Researcher: The target is a phage gp6-like head-tail connector protein from Bacillota, possibly just one domain of it.

Target sequence: MTTPQNNVKSVSVLDLEDFVINLEQAENLLNVYLEFIDDECPAIENKDTKKESLAAAAVVYASRTDMFQAVLRACFDIIKQSKTELSKLIYPPQTA

The starting design is a 64-residue minibinder: MRRDDDDESDERARLIALLELFDEVLEAFEDSDDDDDGDPDGWFPKIKIVRKLRAIIKAIIRNV

The predicted pose of the binder on its target:
Amino acid sequence: MTTPQNNVKSVSVLDLEDFVINLEQAENLLNVYLEFIDDECPAIENKDTKKESLAAAAVVYASRTDMFQAVLRACFDIIKQSKTELSKLIYPPQTA
Amino acid sequence: MRRDDDDESDERARLIALLELFDEVLEAFEDSDDDDDGDPDGWFPKIKIVRKLRAIIKAIIRNV
């Protein structure tokens, strides 16, 4: 472990690694949601879709809504925490 | 050459712009979640916002 000689850009590279890992995890959760949409109920994304096709997609989406809420909530929590950490790196708190 | 002593400032400015966009998309996501009370018409705008959020996350990861 070496003492940083030039810390103007970032205080800790390890903090950035944790930040990237967390954002990659959030991206993975969004991929779970969006890949399901793309594969199983893409009709939901198009309001011009036939009413019968939209109704079938809505049934598929509704059958998974508890899972979707859990996945998106977990992703949102990670993102909010990660945003707060990035803000601290860009705008370090002043001693006051 | 257009680069000077401000390379680190340019990277910082890019991250600040990404954070501002991130805040806007997160706020839109929260608003769409309020509108999504089980109505399929609410799911479509939410999915589009989620796609934007994923793209912003990818951009942040690349620029960090």

What is the site like?

Modeller: It is mostly helical, with hydrophobic side chains lying among charged ones, and both binder helices rest against it. All structures and binding effects here are inferred by computation, not observed. Each variant is compared with the parent sequence, meaning the best design so far, and every swap is in the binder.

Researcher: Take Ile60Val, in the second helix. The isoleucine sits against the target's Phe19 and Leu23.

Modeller: Predicted binding is essentially unchanged, so the parent sequence stays. Valine reaches the same partners, which suggests that isoleucine's extra carbon adds little.

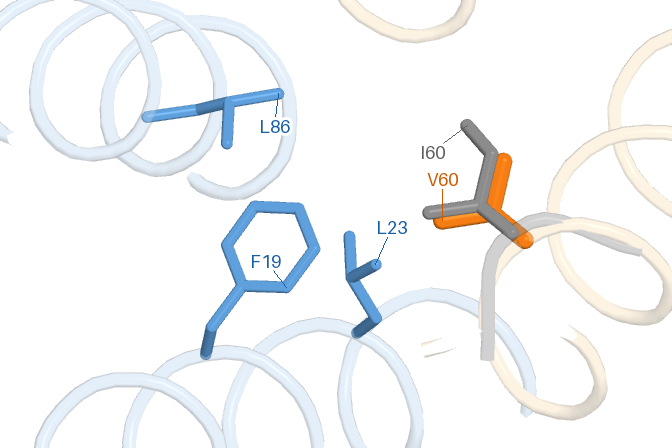
Ile60Val near the target's Phe19, Leu23 and Leu86, with the old side chain gray, the new one orange and target residues blue. These views use one predicted model apiece and draw its polar contacts as dashes; the text counts only contacts that most of the models share.

Researcher: And Arg54Lys? The arginine lies along the target's Leu30 and Leu34 and hydrogen-bonds to Asn31.

Modeller: Computed binding holds about level, and the swap is not kept. The binder shifts, with lysine meeting the target's Val20, Leu23 and Glu24 and forming a salt bridge to Glu27. Binder Trp43 also changes partners, so this compares different poses as well as different side chains.

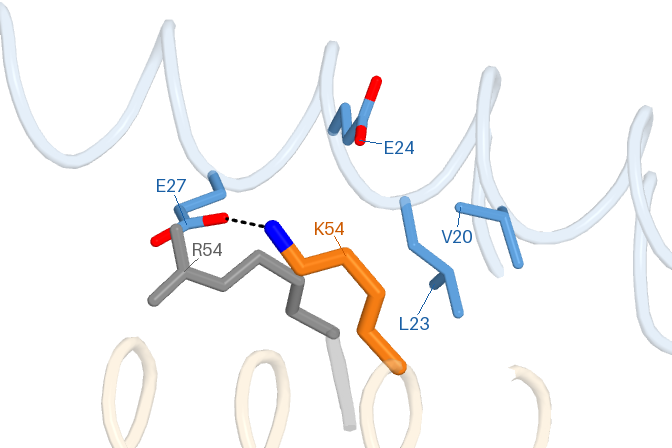
Arg54Lys with the target's Val20, Leu23, Glu24 and Glu27, the old binder overlaid on the new pose.

Researcher: Ile61 rests on the target's Leu23 and Glu24. What does Ile61Asn do?

Modeller: The modelled interface deteriorates. Asparagine hydrogen-bonds to the target's Glu27 but gives up isoleucine's packing. An exposed hydrogen bond competes with water and probably cannot repay the lost hydrophobic contact.

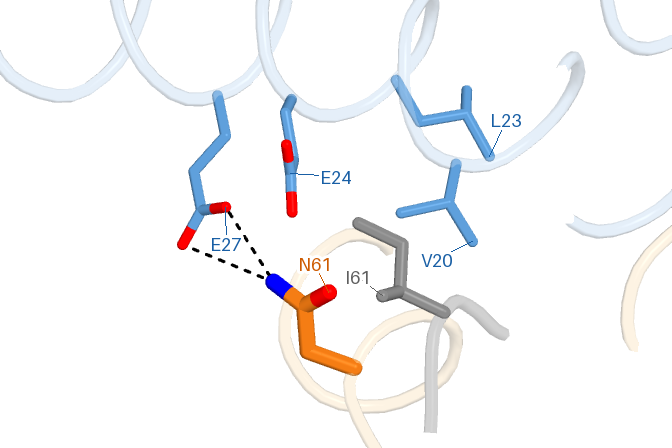
Ile61Asn beside the target's Val20, Leu23, Glu24 and Glu27.

Researcher: What about Ile61Met, against that same Leu23 and Glu24?

Modeller: It comes out about even by the score, and isoleucine stays. Methionine keeps those contacts and extends to the target's Glu27. Taken with asparagine, this suggests that nonpolar character matters more here than exact shape.

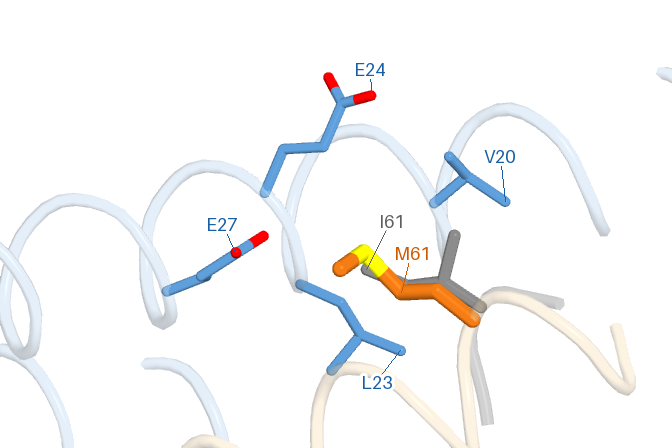
Ile61Met beside the target's Val20, Leu23, Glu24 and Glu27.

Researcher: Lys46, also in the second helix, only grazes the target's Leu72. How does Lys46Ile fare?

Modeller: Computed binding goes down. Isoleucine just brushes the target's Leu30, and the pose moves, separating binder Phe29 from target Leu72 and binder Glu30 from target Phe76. The cost may lie in that rearrangement, though the contacts don't show why it happens.

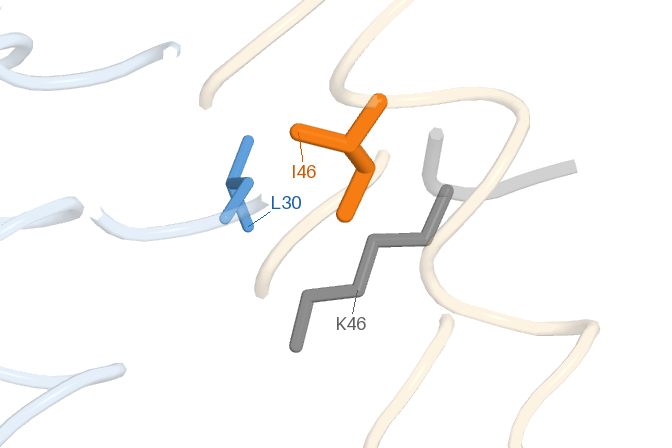
Lys46Ile and the target's Leu30, with the old binder superimposed on the new pose.

Researcher: In the first helix, Phe22 touches the target's Leu23, Ile79 and Lys83. What happens with Phe22Leu?

Modeller: The modelled interface improves, and this becomes the parent sequence. Leucine retains the target's Leu23 and Lys83 while trading Ile79 for Phe19. A smaller, more flexible hydrophobe may fit between these target helices more easily than a rigid ring.

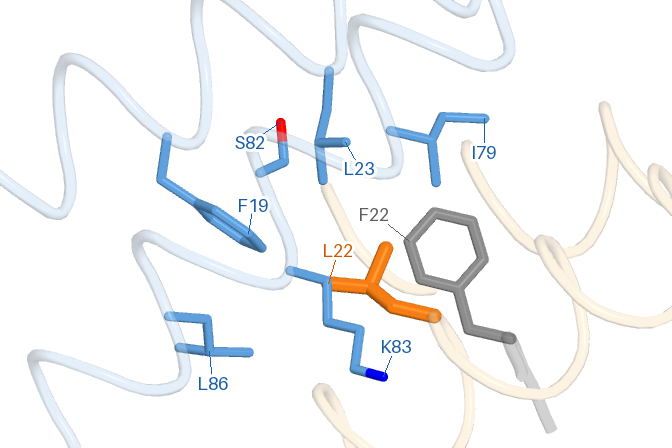
Phe22Leu among the target's Phe19, Leu23, Ile79, Ser82, Lys83 and Leu86.

Researcher: Binder Phe44, in the second helix, leans on the target's Ile44 and Glu45. And with Phe44Arg?

Modeller: The modelled interaction gets stronger, so Arg44 joins Leu22 in the parent sequence. Arginine still lies against the target's Glu45 and hydrogen-bonds to the backbone of its Ile44. That bond and a positive charge near an acidic patch plausibly help, although no salt bridge from Arg44 appears.

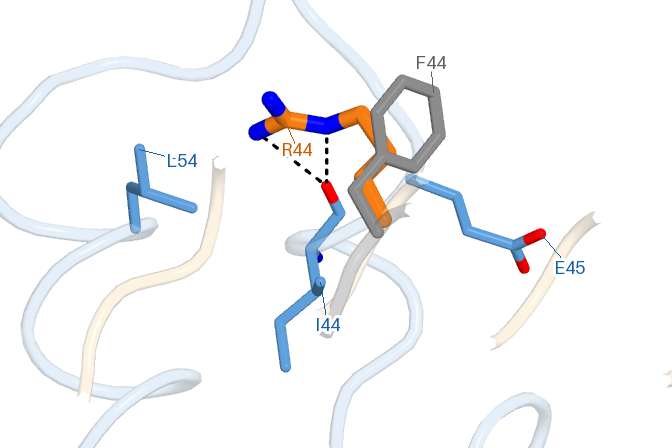
Phe44Arg with the target's Ile44, Glu45 and Leu54.

Researcher: Phe29, in the first helix, now contacts the target's Leu72, Cys75, Phe76 and Ile79. What of Phe29Ile?

Modeller: Predicted binding is sharply reduced. Isoleucine keeps the target's Cys75 and Phe76 but misses Leu72 and Ile79, and binder Pro40 and Trp43 lose some packing too. The shorter, branched side chain seems unable to span this hydrophobic patch.

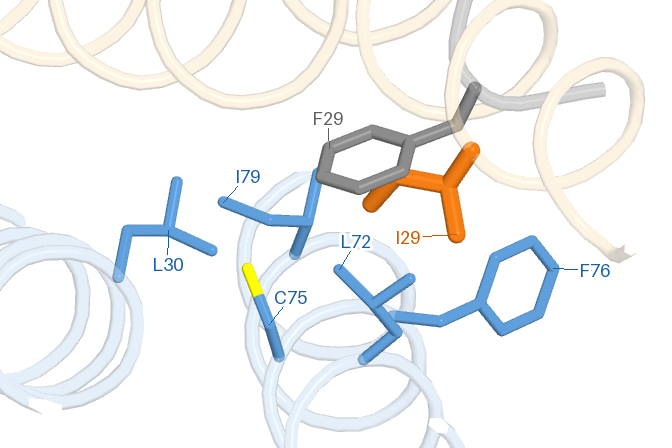
Phe29Ile among the target's Leu30, Leu72, Cys75, Phe76 and Ile79.

Researcher: How about Leu15Val? That leucine, earlier in the helix, meets the target's Leu16, Leu86 and Ile90.

Modeller: There is no real change in computed binding, and leucine remains. Valine lets go of the target's Leu16 but holds Leu86 and Ile90, while binder Leu18 picks up Leu86. A smaller hydrophobe is apparently enough.

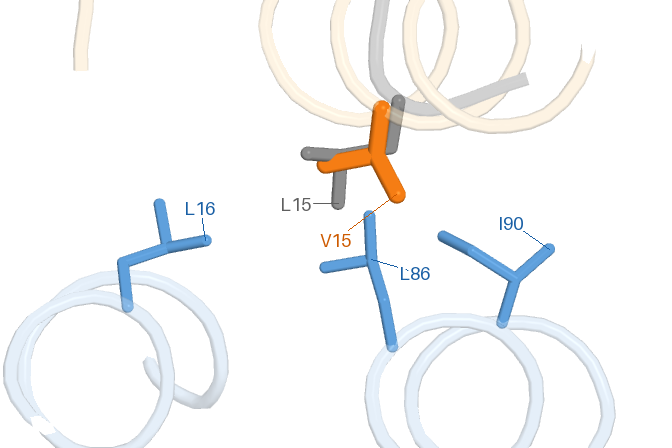
Leu15Val near the target's Leu16, Leu86 and Ile90.

Researcher: Ile57, in the second helix, touches the target's Ile79. What does Ile57Leu give?

Modeller: The modelled interaction is about as strong as before, so the swap is not adopted. Leucine contacts the target's Leu23, Ala26 and Glu27 instead, and binder Ile60 loses Leu23. It looks like packing redistributed without net gain.

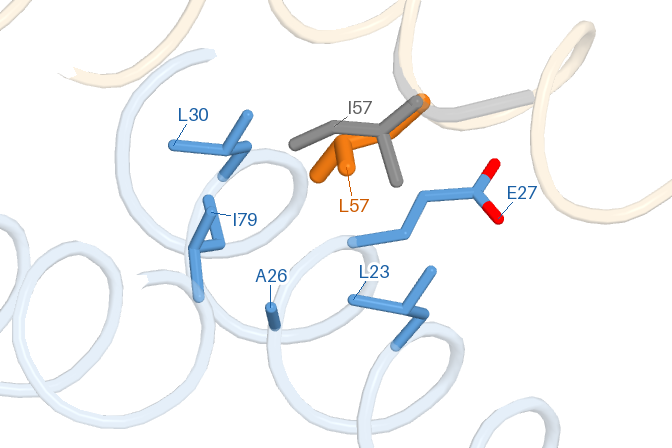
Ile57Leu with the target's Leu23, Ala26, Glu27, Leu30 and Ile79.

Researcher: Suppose Leu15Glu replaces the leucine that meets the target's Leu16, Leu86 and Ile90.

Modeller: That variant is inferior by the score. Glutamate touches the target's Val11 and Ile90 and hydrogen-bonds to the Val11 backbone, but leaves Leu16 and Leu86. Binder Ile16 also comes off Ile90. Since valine is tolerated, the likely trouble is a charge on a nonpolar surface.

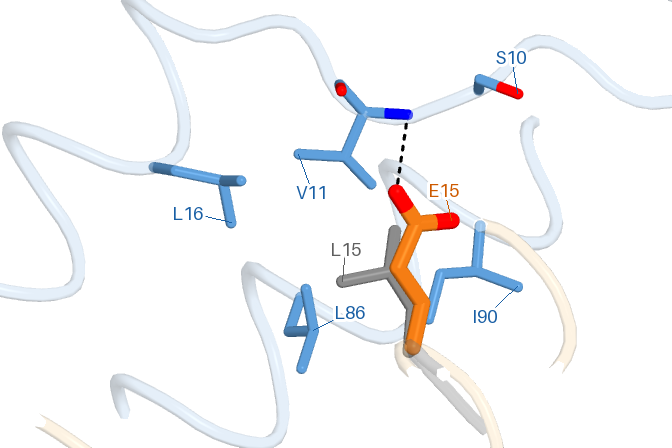
Leu15Glu near the target's Ser10, Val11, Leu16, Leu86 and Ile90.

Researcher: One turn along, Leu19 lies on the target's Lys83, Leu86, Ser87 and Ile90. What about Leu19Trp?

Modeller: Predicted binding hardly moves, and the parent sequence stands. Tryptophan keeps all those partners and adds a hydrogen bond to Ser87, while binder Asp23 loses its packing against target Lys83. There seems to be room for bulk, but little reward.

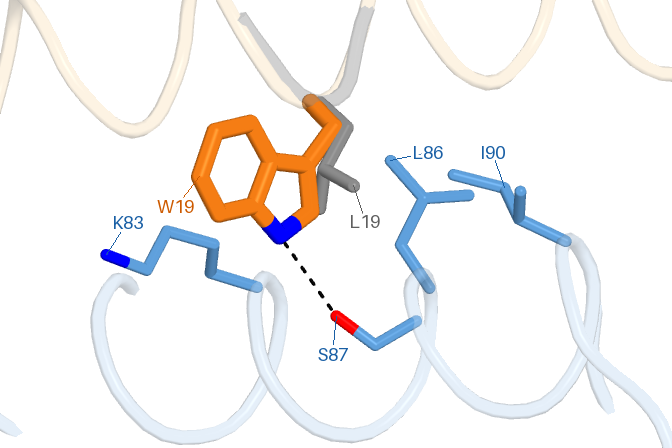
Leu19Trp against the target's Lys83, Leu86, Ser87 and Ile90.

Researcher: Lys58, in the second helix, rests against the target's Glu27 and forms a salt bridge with it. And Lys58Asn?

Modeller: The modelled interface is neither better nor worse to speak of, so lysine stays. Asparagine hydrogen-bonds to the same glutamate, and binder Ile61 gains contact with it. A neutral polar partner evidently can stand in for the charged one.

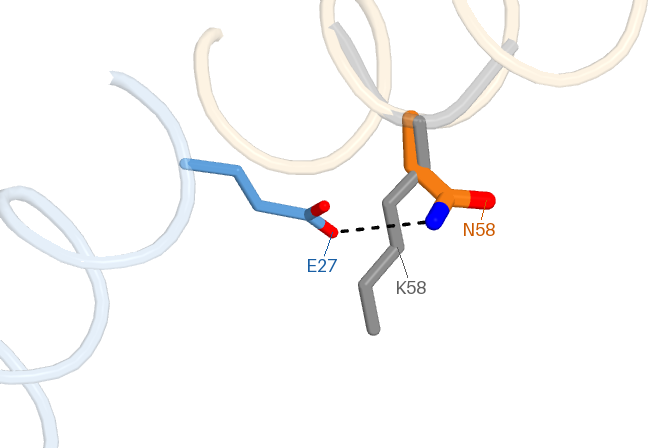
Lys58Asn facing the target's Glu27.

Researcher: What does Phe29Tyr do, where the ring covers the target's Leu72, Cys75, Phe76 and Ile79?

Modeller: Computed binding goes down steeply. Tyrosine holds the target's Leu72 and Phe76 but loses Cys75 and Ile79, and binder Pro40, Trp43 and Arg44 each shed packing. Its hydroxyl may be hard to accommodate. With isoleucine also costly, the patch appears to need both phenylalanine's shape and its lack of polarity.

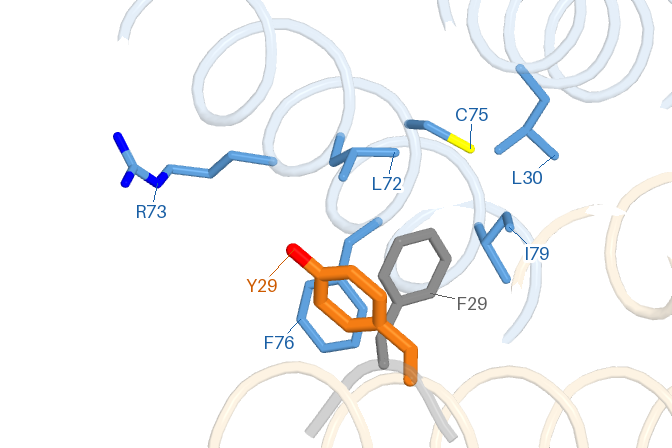
Phe29Tyr among the target's Leu30, Leu72, Arg73, Cys75, Phe76 and Ile79.

Researcher: Ile16, in the first helix, sits on the target's Ile90. How does Ile16Val compare?

Modeller: The modelled interaction gets weaker. Valine still touches Ile90, though binder Leu22 slips off the target's Leu23. The shorter side chain may cover Ile90 less fully, but the contacts give no clear explanation.

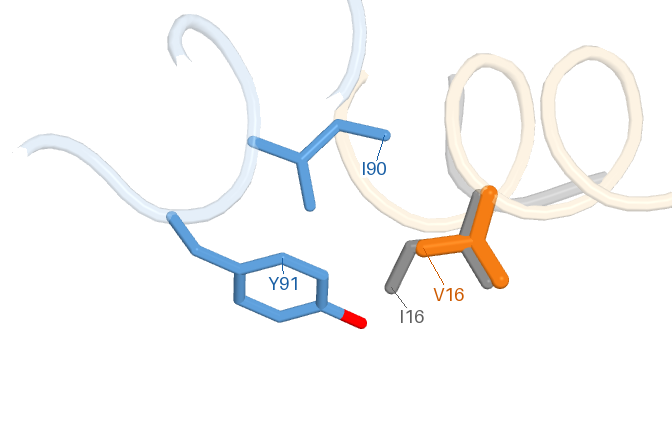
Ile16Val beside the target's Ile90 and Tyr91.

Researcher: And Ile57Trp, replacing the isoleucine that touches the target's Ile79?

Modeller: The modelled interface deteriorates markedly. Tryptophan contacts the target's Leu23, Ala26, Glu27 and Ile79 and hydrogen-bonds to the Leu23 backbone. Its neighbors pay, however: binder Leu22 loses target Leu23, Ile60 loses target Phe19, and Lys58 loses its salt bridge. Because leucine is tolerated, excess bulk is the probable cause.

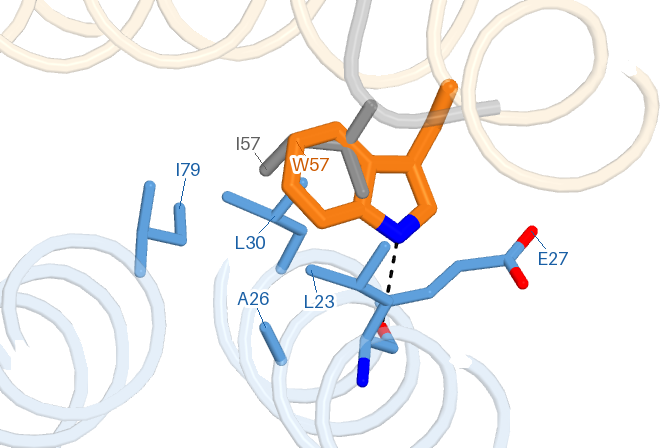
Ile57Trp with the target's Leu23, Ala26, Glu27, Leu30 and Ile79.

Researcher: Leu26, in the first helix, nestles against the target's Phe76, Ile79, Lys80 and Lys83. What about Leu26Met?

Modeller: Predicted binding is reduced. Methionine has the same partners, though binder Leu22 again parts from target Leu23. Ordering a more flexible side chain may cost something, but the contacts alone don't settle it.

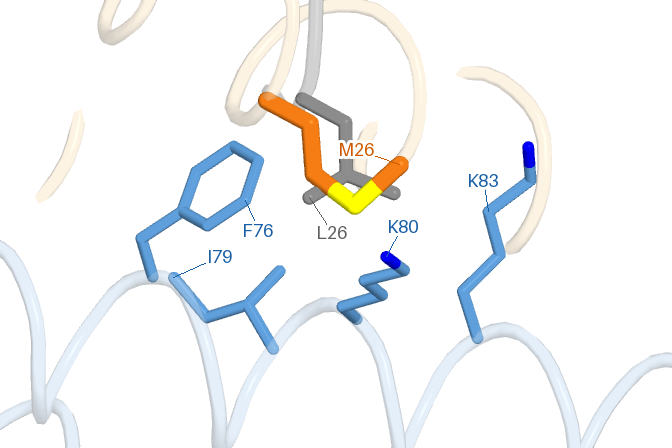
Leu26Met against the target's Phe76, Ile79, Lys80 and Lys83.

Researcher: Which design is best overall?

Modeller: The one carrying Phe22Leu/Phe44Arg. It is far superior to the starting design by the score, and its interface is predicted with confidence.

Final sequence: MRRDDDDESDERARLIALLELLDEVLEAFEDSDDDDDGDPDGWRPKIKIVRKLRAIIKAIIRNV

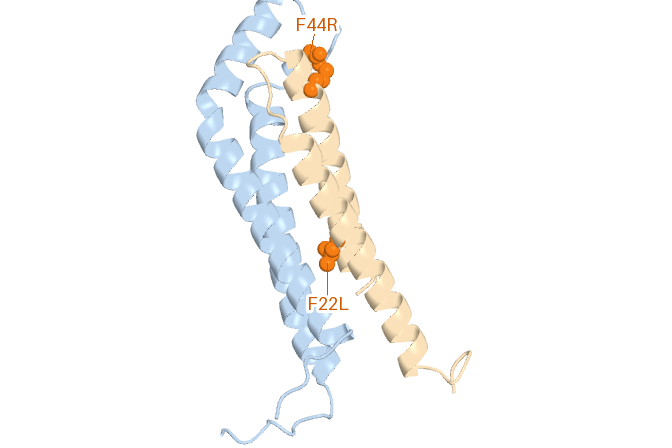
The final complex, with the target pale blue, the binder pale orange and side chains that differ from the start as orange spheres.

Researcher: So what does this target want from a binder?

Modeller: The predictions favor closely fitted hydrophobic side chains bordered by polar ones. In the binder's first helix, that means phenylalanine at 29 on the target's Leu72, Cys75, Phe76 and Ile79, leucine at 22 and 26, and isoleucine at 16. Positions 15 and 19, near the target's Leu86 and Ile90, accept other hydrophobes.

In the second helix, they favor a medium aliphatic residue at 57, nonpolar residues at 60 and 61 by the target's Leu23, and arginine at 44 by the target's Glu45. Lysine or asparagine at 58 suits the target's Glu27. Binder Trp43, Ile47 and Val50 add packing, and Asp23 and Arg51 add salt bridges, but these are never varied, so their importance is untested.

The predictions argue most strongly against isoleucine or tyrosine at 29 and tryptophan at 57. They also disfavor glutamate at 15, asparagine at 61 and isoleucine at 46, as well as the seemingly mild valine at 16 and methionine at 26. A new hydrogen bond is a poor trade, in these models, when it costs the surrounding hydrophobic fit.